Researcher: The target is an LRAT domain-containing protein from Alteromonadaceae.

Target sequence: MPIPLVWLGLGIGAVVASGQWRKAANRSQIQHYPGEIDIPVRPQNGAVVCCGIYGAFDHSGIWMDDVIIERAGNGLVRAISPARFIARRSGKQIFVACDAQGKVLADAEVGYRAVAQIYHYANYHLLNNNCHQFVSSCLHETPARVTFFSELNNLLVRRYANRISWHPAIIS

Starting minibinder: MSLSDLSDEERKEFAKALIKASKENEDNEETIRFLKFLVERSKDKPKLRKFFEKKLEVVKKRVKQ

Predicted structure:
């Protein structure tokens, strides 16, 4: 039983109730949510990573070499270590977006679009300009608006034409 | 502006430099010094030089306010 589904079912309010309809739709697109599978994979350049187990406000970024490129809470796009990526989150693991067979979904051009934005600075906004929106801007030249983790997953499905499985990342 | 205007080897070199600068130089003064270094190293590539100059300007504005 997936930990996110159990947490949602344990009374995280009306958001969980709306999630049963969305879970059914998302299961056609999402094979494994973060924490549902324990088989680790090594990230590749341009892969999408996330941390935290919880809901629509999970943190995300782009893997490049040995770092993660992210929009930080102060609005700065920066490169940070995996350890610092999770340092202020509740979760202890980093997850990598993979296809249904566990192959990492990555494109080096996504990585270079992320690098090109390093030192870009814009006000962070939970709905309009969050970490998932930064990832969206790397996945496409004309980025879709992304607020929630579910919308990020939909974008990944569209980008790679595959169901998504989130695997633990091999960091070192 | 993007790194796609460069050869593959050049993109890797300057991507590594940007990543290193962002990862290692948390001090704004050190970041400014390193970005000035990147501007000098890219002087023969006008688009790339302008790319780093714009980032340098962003960081400099941050230091002032």
């Amino acid at each position: 039983m997936p930990i996110p589904l159990v947490w949602l079912g344990l009374g995280i309010g009306a958001v969980v109730a709306s999630g049963q309809w969305r879970k059914a739709a998302n299961r056609s697109q999402i094979q494994h949510y973060p924490g549902e599978i324990d088989i680790p994979v090594r990230p590749q350049n341009g892969a999408v990573v996330c941390c935290g187990i919880y809901g629509a406000f999970d943190h995300s970024g782009i893997w490049m070499d040995d770092v993660i490129i992210e929009r930080a809470g102060n609005g700065l796009v920066r490169a940070i270590s995996p350890a610092r990526f999770i340092a202020r989150r509740s979760g202890k693991q980093i997850f990598v977006a993979c296809d249904a067979q566990g192959k990492v979904l990555a494109d080096a051009e996504v990585g270079y679009r992320a690098v090109a934005q390093i030192y870009h600075y814009a006000n962070y906004h939970l709905l309009n300009n969050n970490c998932h929106q930064f990832v969206s801007s790397c996945l496409h030249e004309t980025p879709a608006r992304v607020t929630f983790f579910s919308e990020l997953n939909n974008l990944l499905v569209r980008r790679y034409a595959n169901r998504i499985s989130w695997h633990p990342a091999i960091i070192s | 502006m993007s790194l796609s205007d460069l050869s593959d080897e050049e993109r890797k070199e300057f991507a590594k430099a940007l990543i290193k600068a962002s990862k290692e130089n948390e001090d704004n003064e050190e970041t400014i010094r390193f970005l000035k270094f990147l501007v000098e190293r890219s002087k023969d590539k006008p688009k790339l030089r302008k790319f780093f100059e714009k980032k340098l300007e962003v960081v400099k504005k941050r230091v002032k306010q």

All structures and binding changes here are computational predictions, not measurements.

What does K12R/V59E do to the binder in the first trial?

Modeller: It is expected to give a weaker binder, so the starting design remains the template, our running best. Binder K12 only grazes target Y112, while V59 packs against target Y119. The variant cannot be placed reliably. A charge beside that ring may be unfavorable, but neither mutation is isolated.

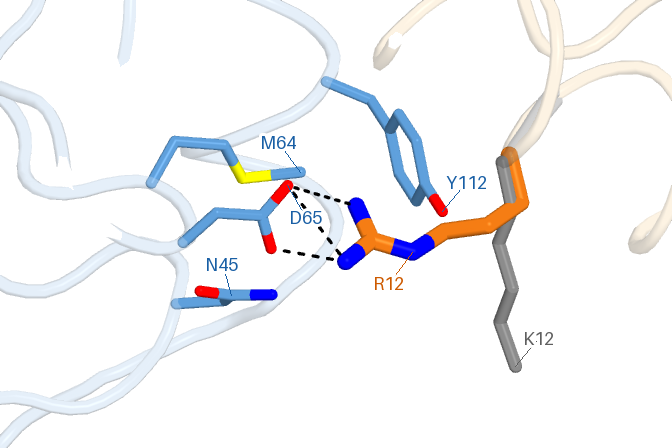
K12R near target M64, D65 and Y112, with the old side chain gray, the new one orange and target residues blue. These views use one predicted model apiece and draw its polar contacts as dashes; only those that persist from model to model count as bonds in the text.

Researcher: What about S22D, in helix 1?

Modeller: A weaker binder is expected. The small serine fits against target A79 and Y119 and hydrogen-bonds to A79's backbone. With aspartate, no dependable pose emerges, suggesting this spot tolerates extra size or charge poorly.

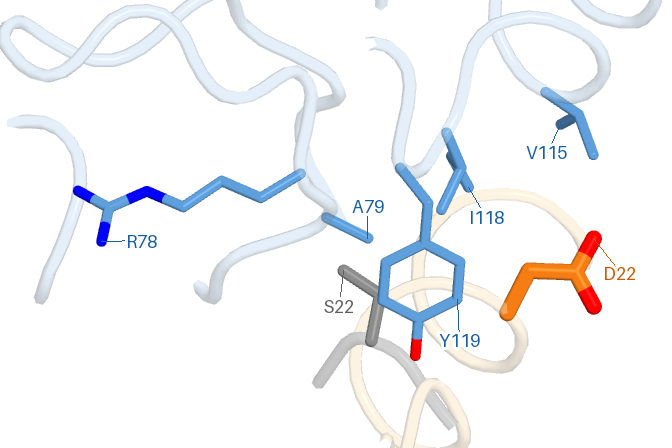
S22D overlaid on the template's pose, near target R78, A79 and Y119.

Researcher: And A21N/S22R?

Modeller: That is also expected to be a weaker binder. In the template, both positions make backbone hydrogen bonds with target Y119. Larger side chains may crowd this close approach, though the variant's placement is too uncertain to tell.

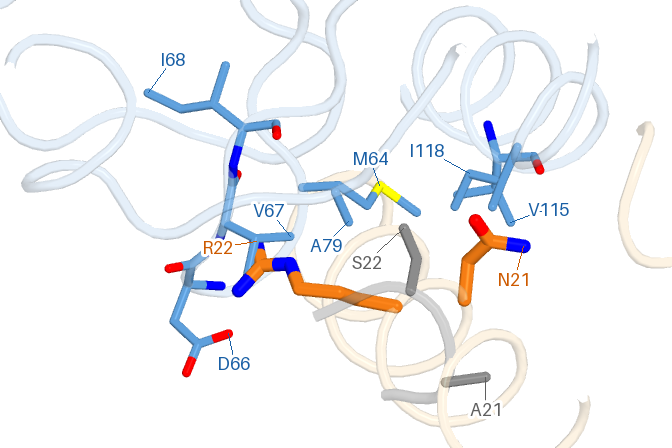
A21N/S22R overlaid on the template's pose, near target V67, A79 and I118.

Researcher: How does E26R/T31D fare?

Modeller: Predicted binding is about the same, so the template stays. Binder position 26 loses its salt bridge to target R84, and S22 loses its contacts with target Y119. Binder D31 keeps threonine's packing on Y119 and adds a hydrogen bond, which may compensate.

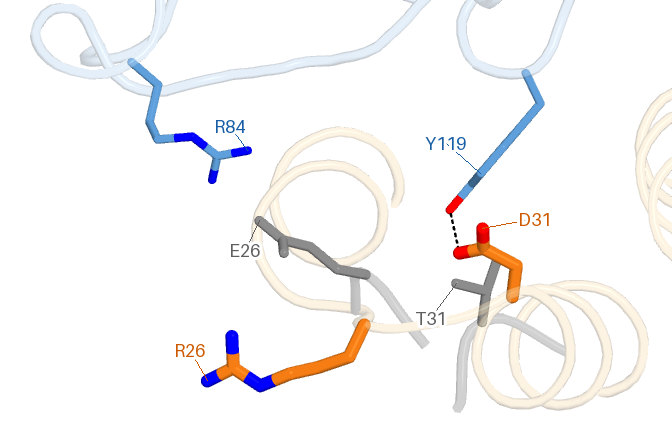
E26R/T31D with target R84 and Y119.

Researcher: What happens with T31K, in helix 2?

Modeller: It is expected to be a much stronger binder and becomes the template. Lysine lies against target Y119, as threonine does, so that contact doesn't explain the gain. Elsewhere, binder L3, F14 and I19 pick up target Y112, V115 and A79, respectively, while I19, F51 and K55 give up other packing. The interface may settle more favorably overall.

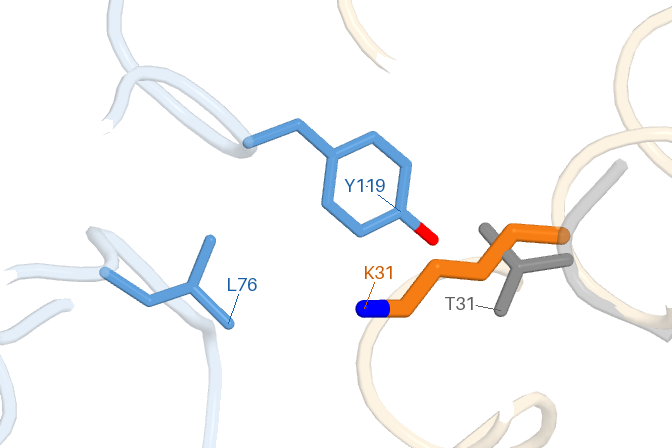
T31K with target L76 and Y119.

Researcher: What does K23M/V58L do?

Modeller: A stronger binder is expected, and both mutations carry forward. Binder position 23 gives up a salt bridge to target D66, but methionine keeps the V67 contact and extends over A79, I80 and S81. Binder I19 also regains target M64. L58 meets target Y119 and H120 more lightly than valine does, so the flexible, nonpolar methionine is a plausible but unproven cause.

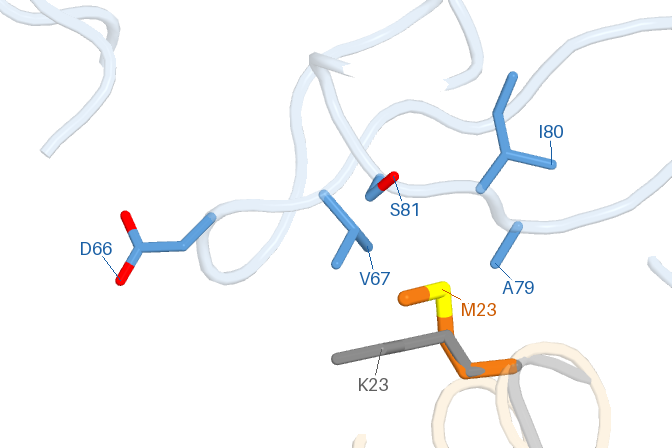
K23M with target D66, V67, A79, I80 and S81.

Researcher: How about L35F/L58K?

Modeller: This pair is expected to make a much weaker binder. Binder L35 rests on target Y119, and L58 skims Y119 and H120. Added bulk or charge could disturb that region, but without a reliable pose the cause is unresolved.

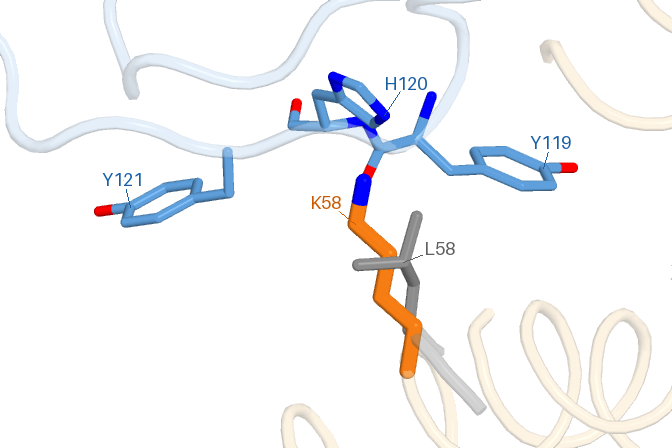
L58K overlaid on the template's pose, near target Y119, H120 and Y121.

Researcher: And I19N/L58F?

Modeller: The expectation is a much weaker binder. Binder I19 covers a hydrophobic patch of target M64, V67, A79 and V115, whereas polar asparagine reaches only V67 and A79. That loss probably outweighs binder F58's packing and K55's new hydrogen bond, both with target H120.

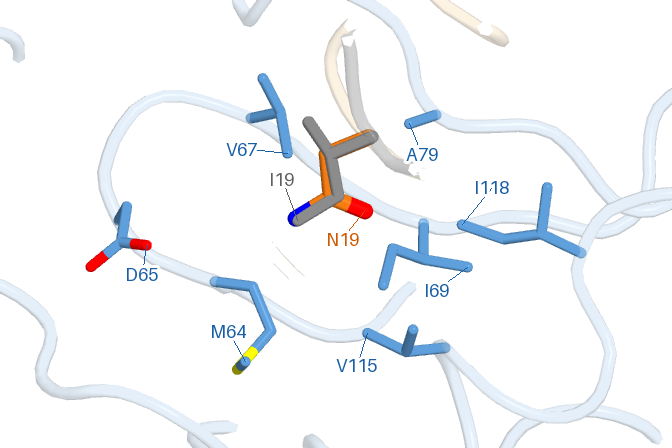
I19N with target M64, V67, A79 and V115.

Researcher: What comes of R11K/S22D?

Modeller: It is expected to be a much weaker binder. Binder K11 preserves arginine's salt bridge to target E109 and packing on Y112. D22 keeps serine's hydrogen bonds but shifts its packing from target A79 toward R78 and I118, while binder A21 and L35 lose target Y119. Given its earlier result alone, S22D is the likelier cause.

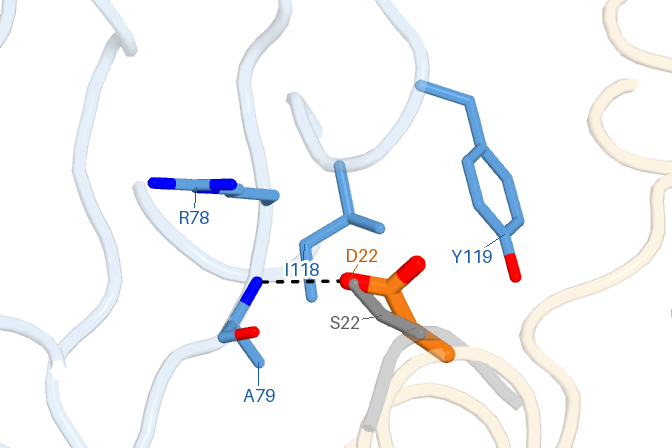
S22D with target R78, A79, I118 and Y119.

Researcher: What about E26D/L58W?

Modeller: Again, a much weaker binder is expected. The shorter acid loses the salt bridge to target R84. Tryptophan spreads over target L76, Y119 and Y121, yet binder L3 and F14 lose their packing on the target helix. The large ring may gain local contact at the expense of fit elsewhere.

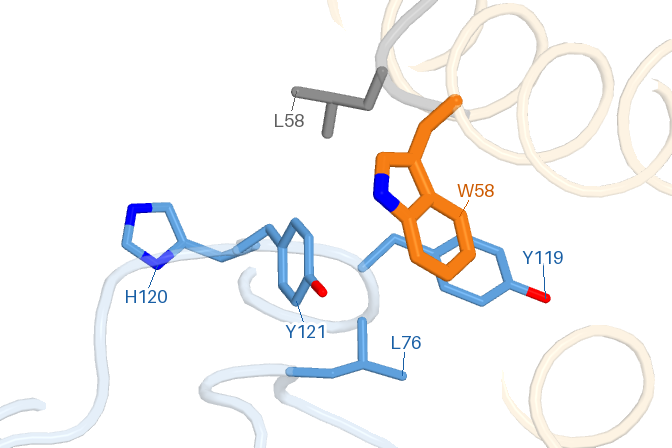
L58W with target L76, Y119, H120 and Y121.

Researcher: How does L3F/K31I compare?

Modeller: Expected binding is essentially unchanged, and the template stays. Binder position 3 still meets target Y112 and A116, and position 31 still meets Y119, so a positive charge at 31 seems unnecessary. Binder L58 and R62 gain contact with Y119, perhaps offsetting the loss of L35's packing and E26's salt bridge.

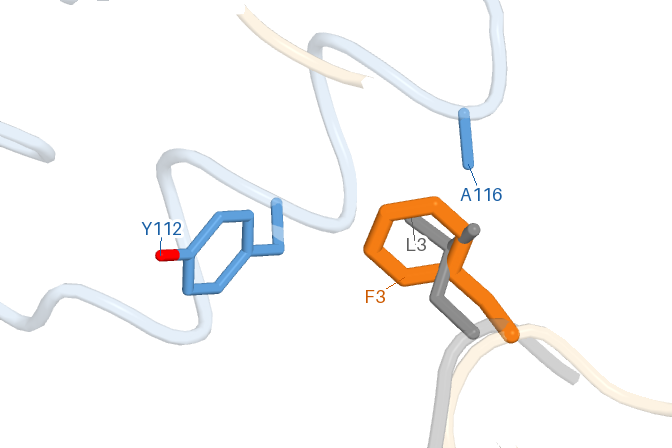
L3F with target Y112 and A116.

Researcher: And S22E/E26D?

Modeller: That variant is expected to be a much weaker binder. Glutamate still touches target A79 and Y119 but lacks serine's hydrogen bond to the A79 backbone, and binder D26 loses target R84. Binder I19, A21 and L35 shed contacts too, again suggesting a poor fit for larger, charged residues at 22.

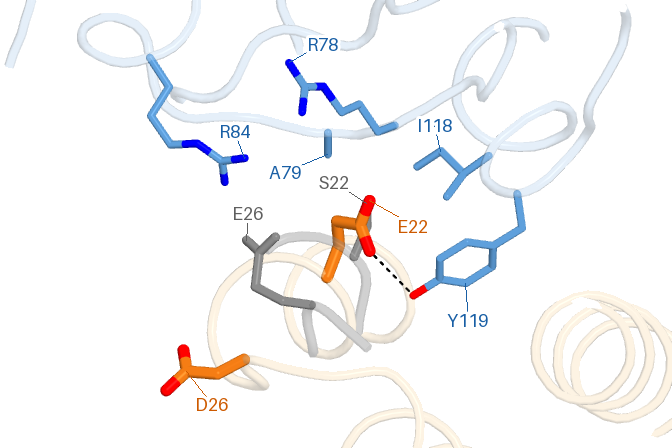
S22E/E26D with target A79, R84 and Y119.

Researcher: What is the effect of K16R/L58Y?

Modeller: Neither a stronger nor a weaker binder is expected, so neither mutation is kept. Binder K16 only brushes target D65, and arginine finds no lasting partner. Y58 lies against target Y119 and H120 and hydrogen-bonds to Y121's backbone. An aromatic ring can apparently fit here, though the added contacts bring no net gain.

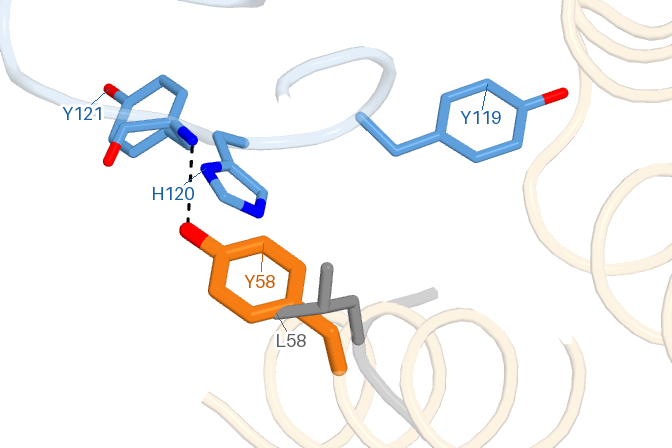
L58Y with target Y119, H120 and Y121.

Researcher: How about L3I/F51M?

Modeller: This is expected to be a stronger binder, and it becomes the template. Binder I3 sits on target Y112 and A116 just as leucine does, and neither residue at binder position 51 steadily touches the target. The contacts don't explain the improvement.

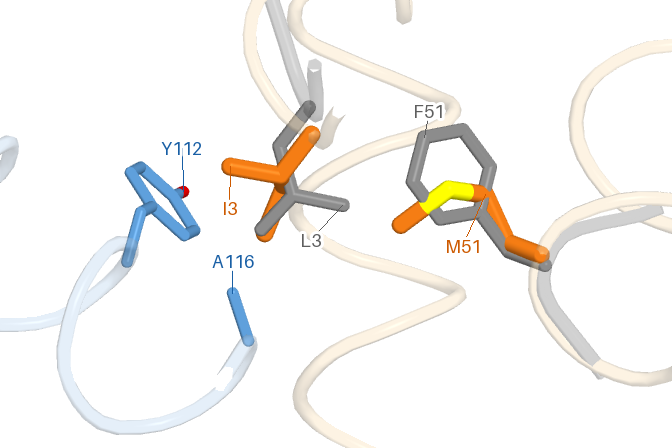
L3I/F51M with target Y112 and A116.

Researcher: What does I19F/R62L do?

Modeller: A much weaker binder is expected. Phenylalanine keeps isoleucine's partners and adds target D65, I69 and I118, while L62 keeps target Y121 and adds L76. However, binder A15, L18 and M23 lose packing on target Y112, V115 and A79, respectively. The bulky ring may disturb how helix 1 sits, though R62L could contribute.

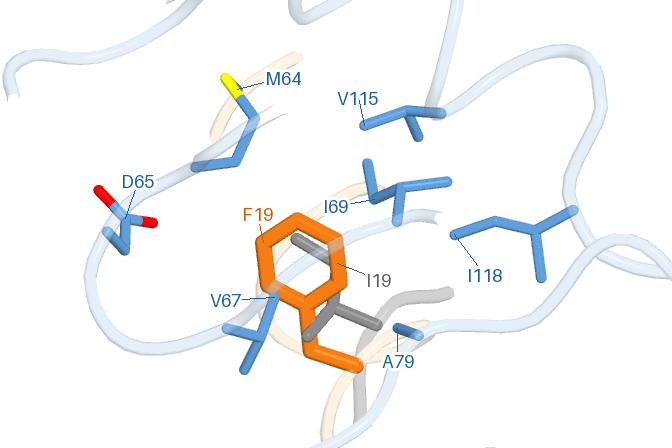
I19F with target M64, V67, I69, A79, V115 and I118.

Researcher: And K55E/R62S, in helix 3?

Modeller: Together they are expected to give a much weaker binder. Binder K55 donates hydrogen bonds to the backbone of target A116 and I118, which glutamate's carboxylate cannot do. The short serine also loses arginine's packing on target Y121. Either loss could matter.

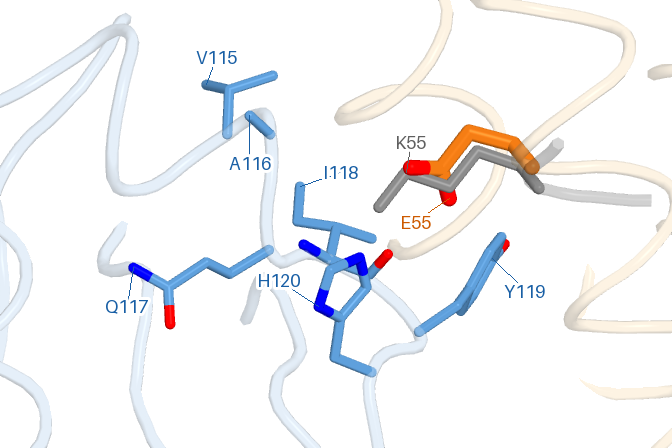
K55E with target A116, I118, Y119 and H120.

Researcher: What happens with I3F/E26I?

Modeller: It is expected to be a much weaker binder. In the template, I3 contacts target Y112 and A116, and E26 pairs with target R84; the variant has no trustworthy pose. Phenylalanine at 3 and loss of that salt bridge are both tolerated in earlier trials, so the cause is unclear.

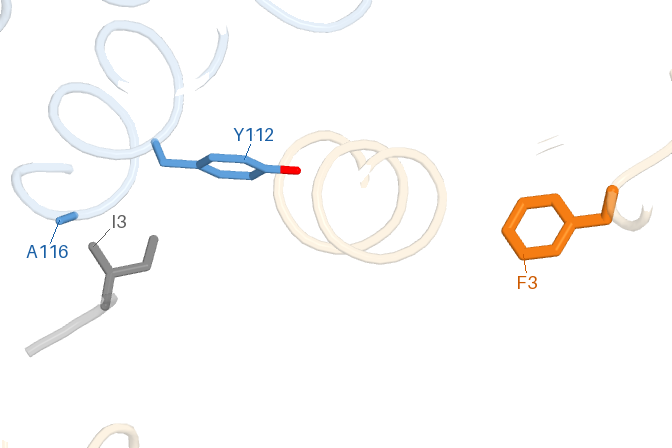
I3F overlaid on the template's pose, near target Y112 and A116.

Researcher: Which design is best overall?

Modeller: The one carrying L3I/K23M/T31K/F51M/V58L. It is expected to be a much stronger binder than the start, and its interface is confidently predicted.

Final sequence: MSISDLSDEERKEFAKALIKASMENEDNEEKIRFLKFLVERSKDKPKLRKMFEKKLELVKKRVKQ

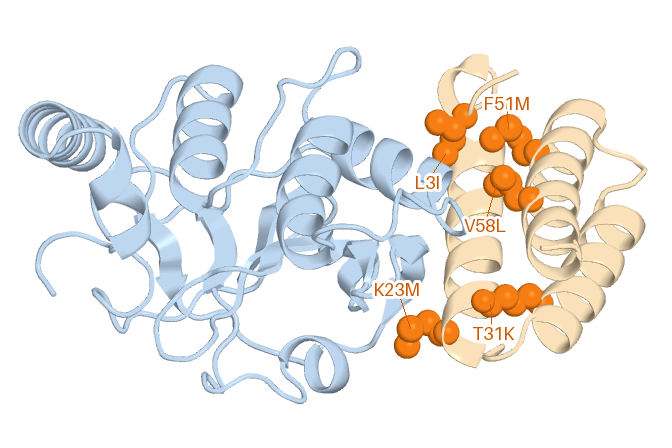
The final complex, with the target pale blue, the binder pale orange and side chains that differ from the start as orange spheres.

Researcher: What does this target want from a binder?

Modeller: The predictions favor nonpolar packing along binder helix 1. F14, A15 and L18 gather around target V115, I19 covers the patch at target M64 and V67, and M23 reaches target A79 through S81. Small, neutral S22 hydrogen-bonds to the target backbone, while I3, in a loop, covers target Y112 and A116.

Target Y119 is a hub, surrounded by binder L18, A21, S22, K31, L35, L58 and V59. Lysine in place of threonine at 31 is the only isolated gain, though isoleucine may also serve. The favored design retains a hydrogen-bond donor at 55, a long side chain at 62 against target Y121, and salt bridges from binder R11 and E26 to target E109 and R84, the latter sometimes dispensable.

The predictions most consistently disfavor larger, charged residues at binder position 22. Paired mutations also argue against polar or bulky replacements at 19 and acids at 55 or 59. Extra contacts from a big side chain are no advantage in themselves, especially when packing elsewhere is lost.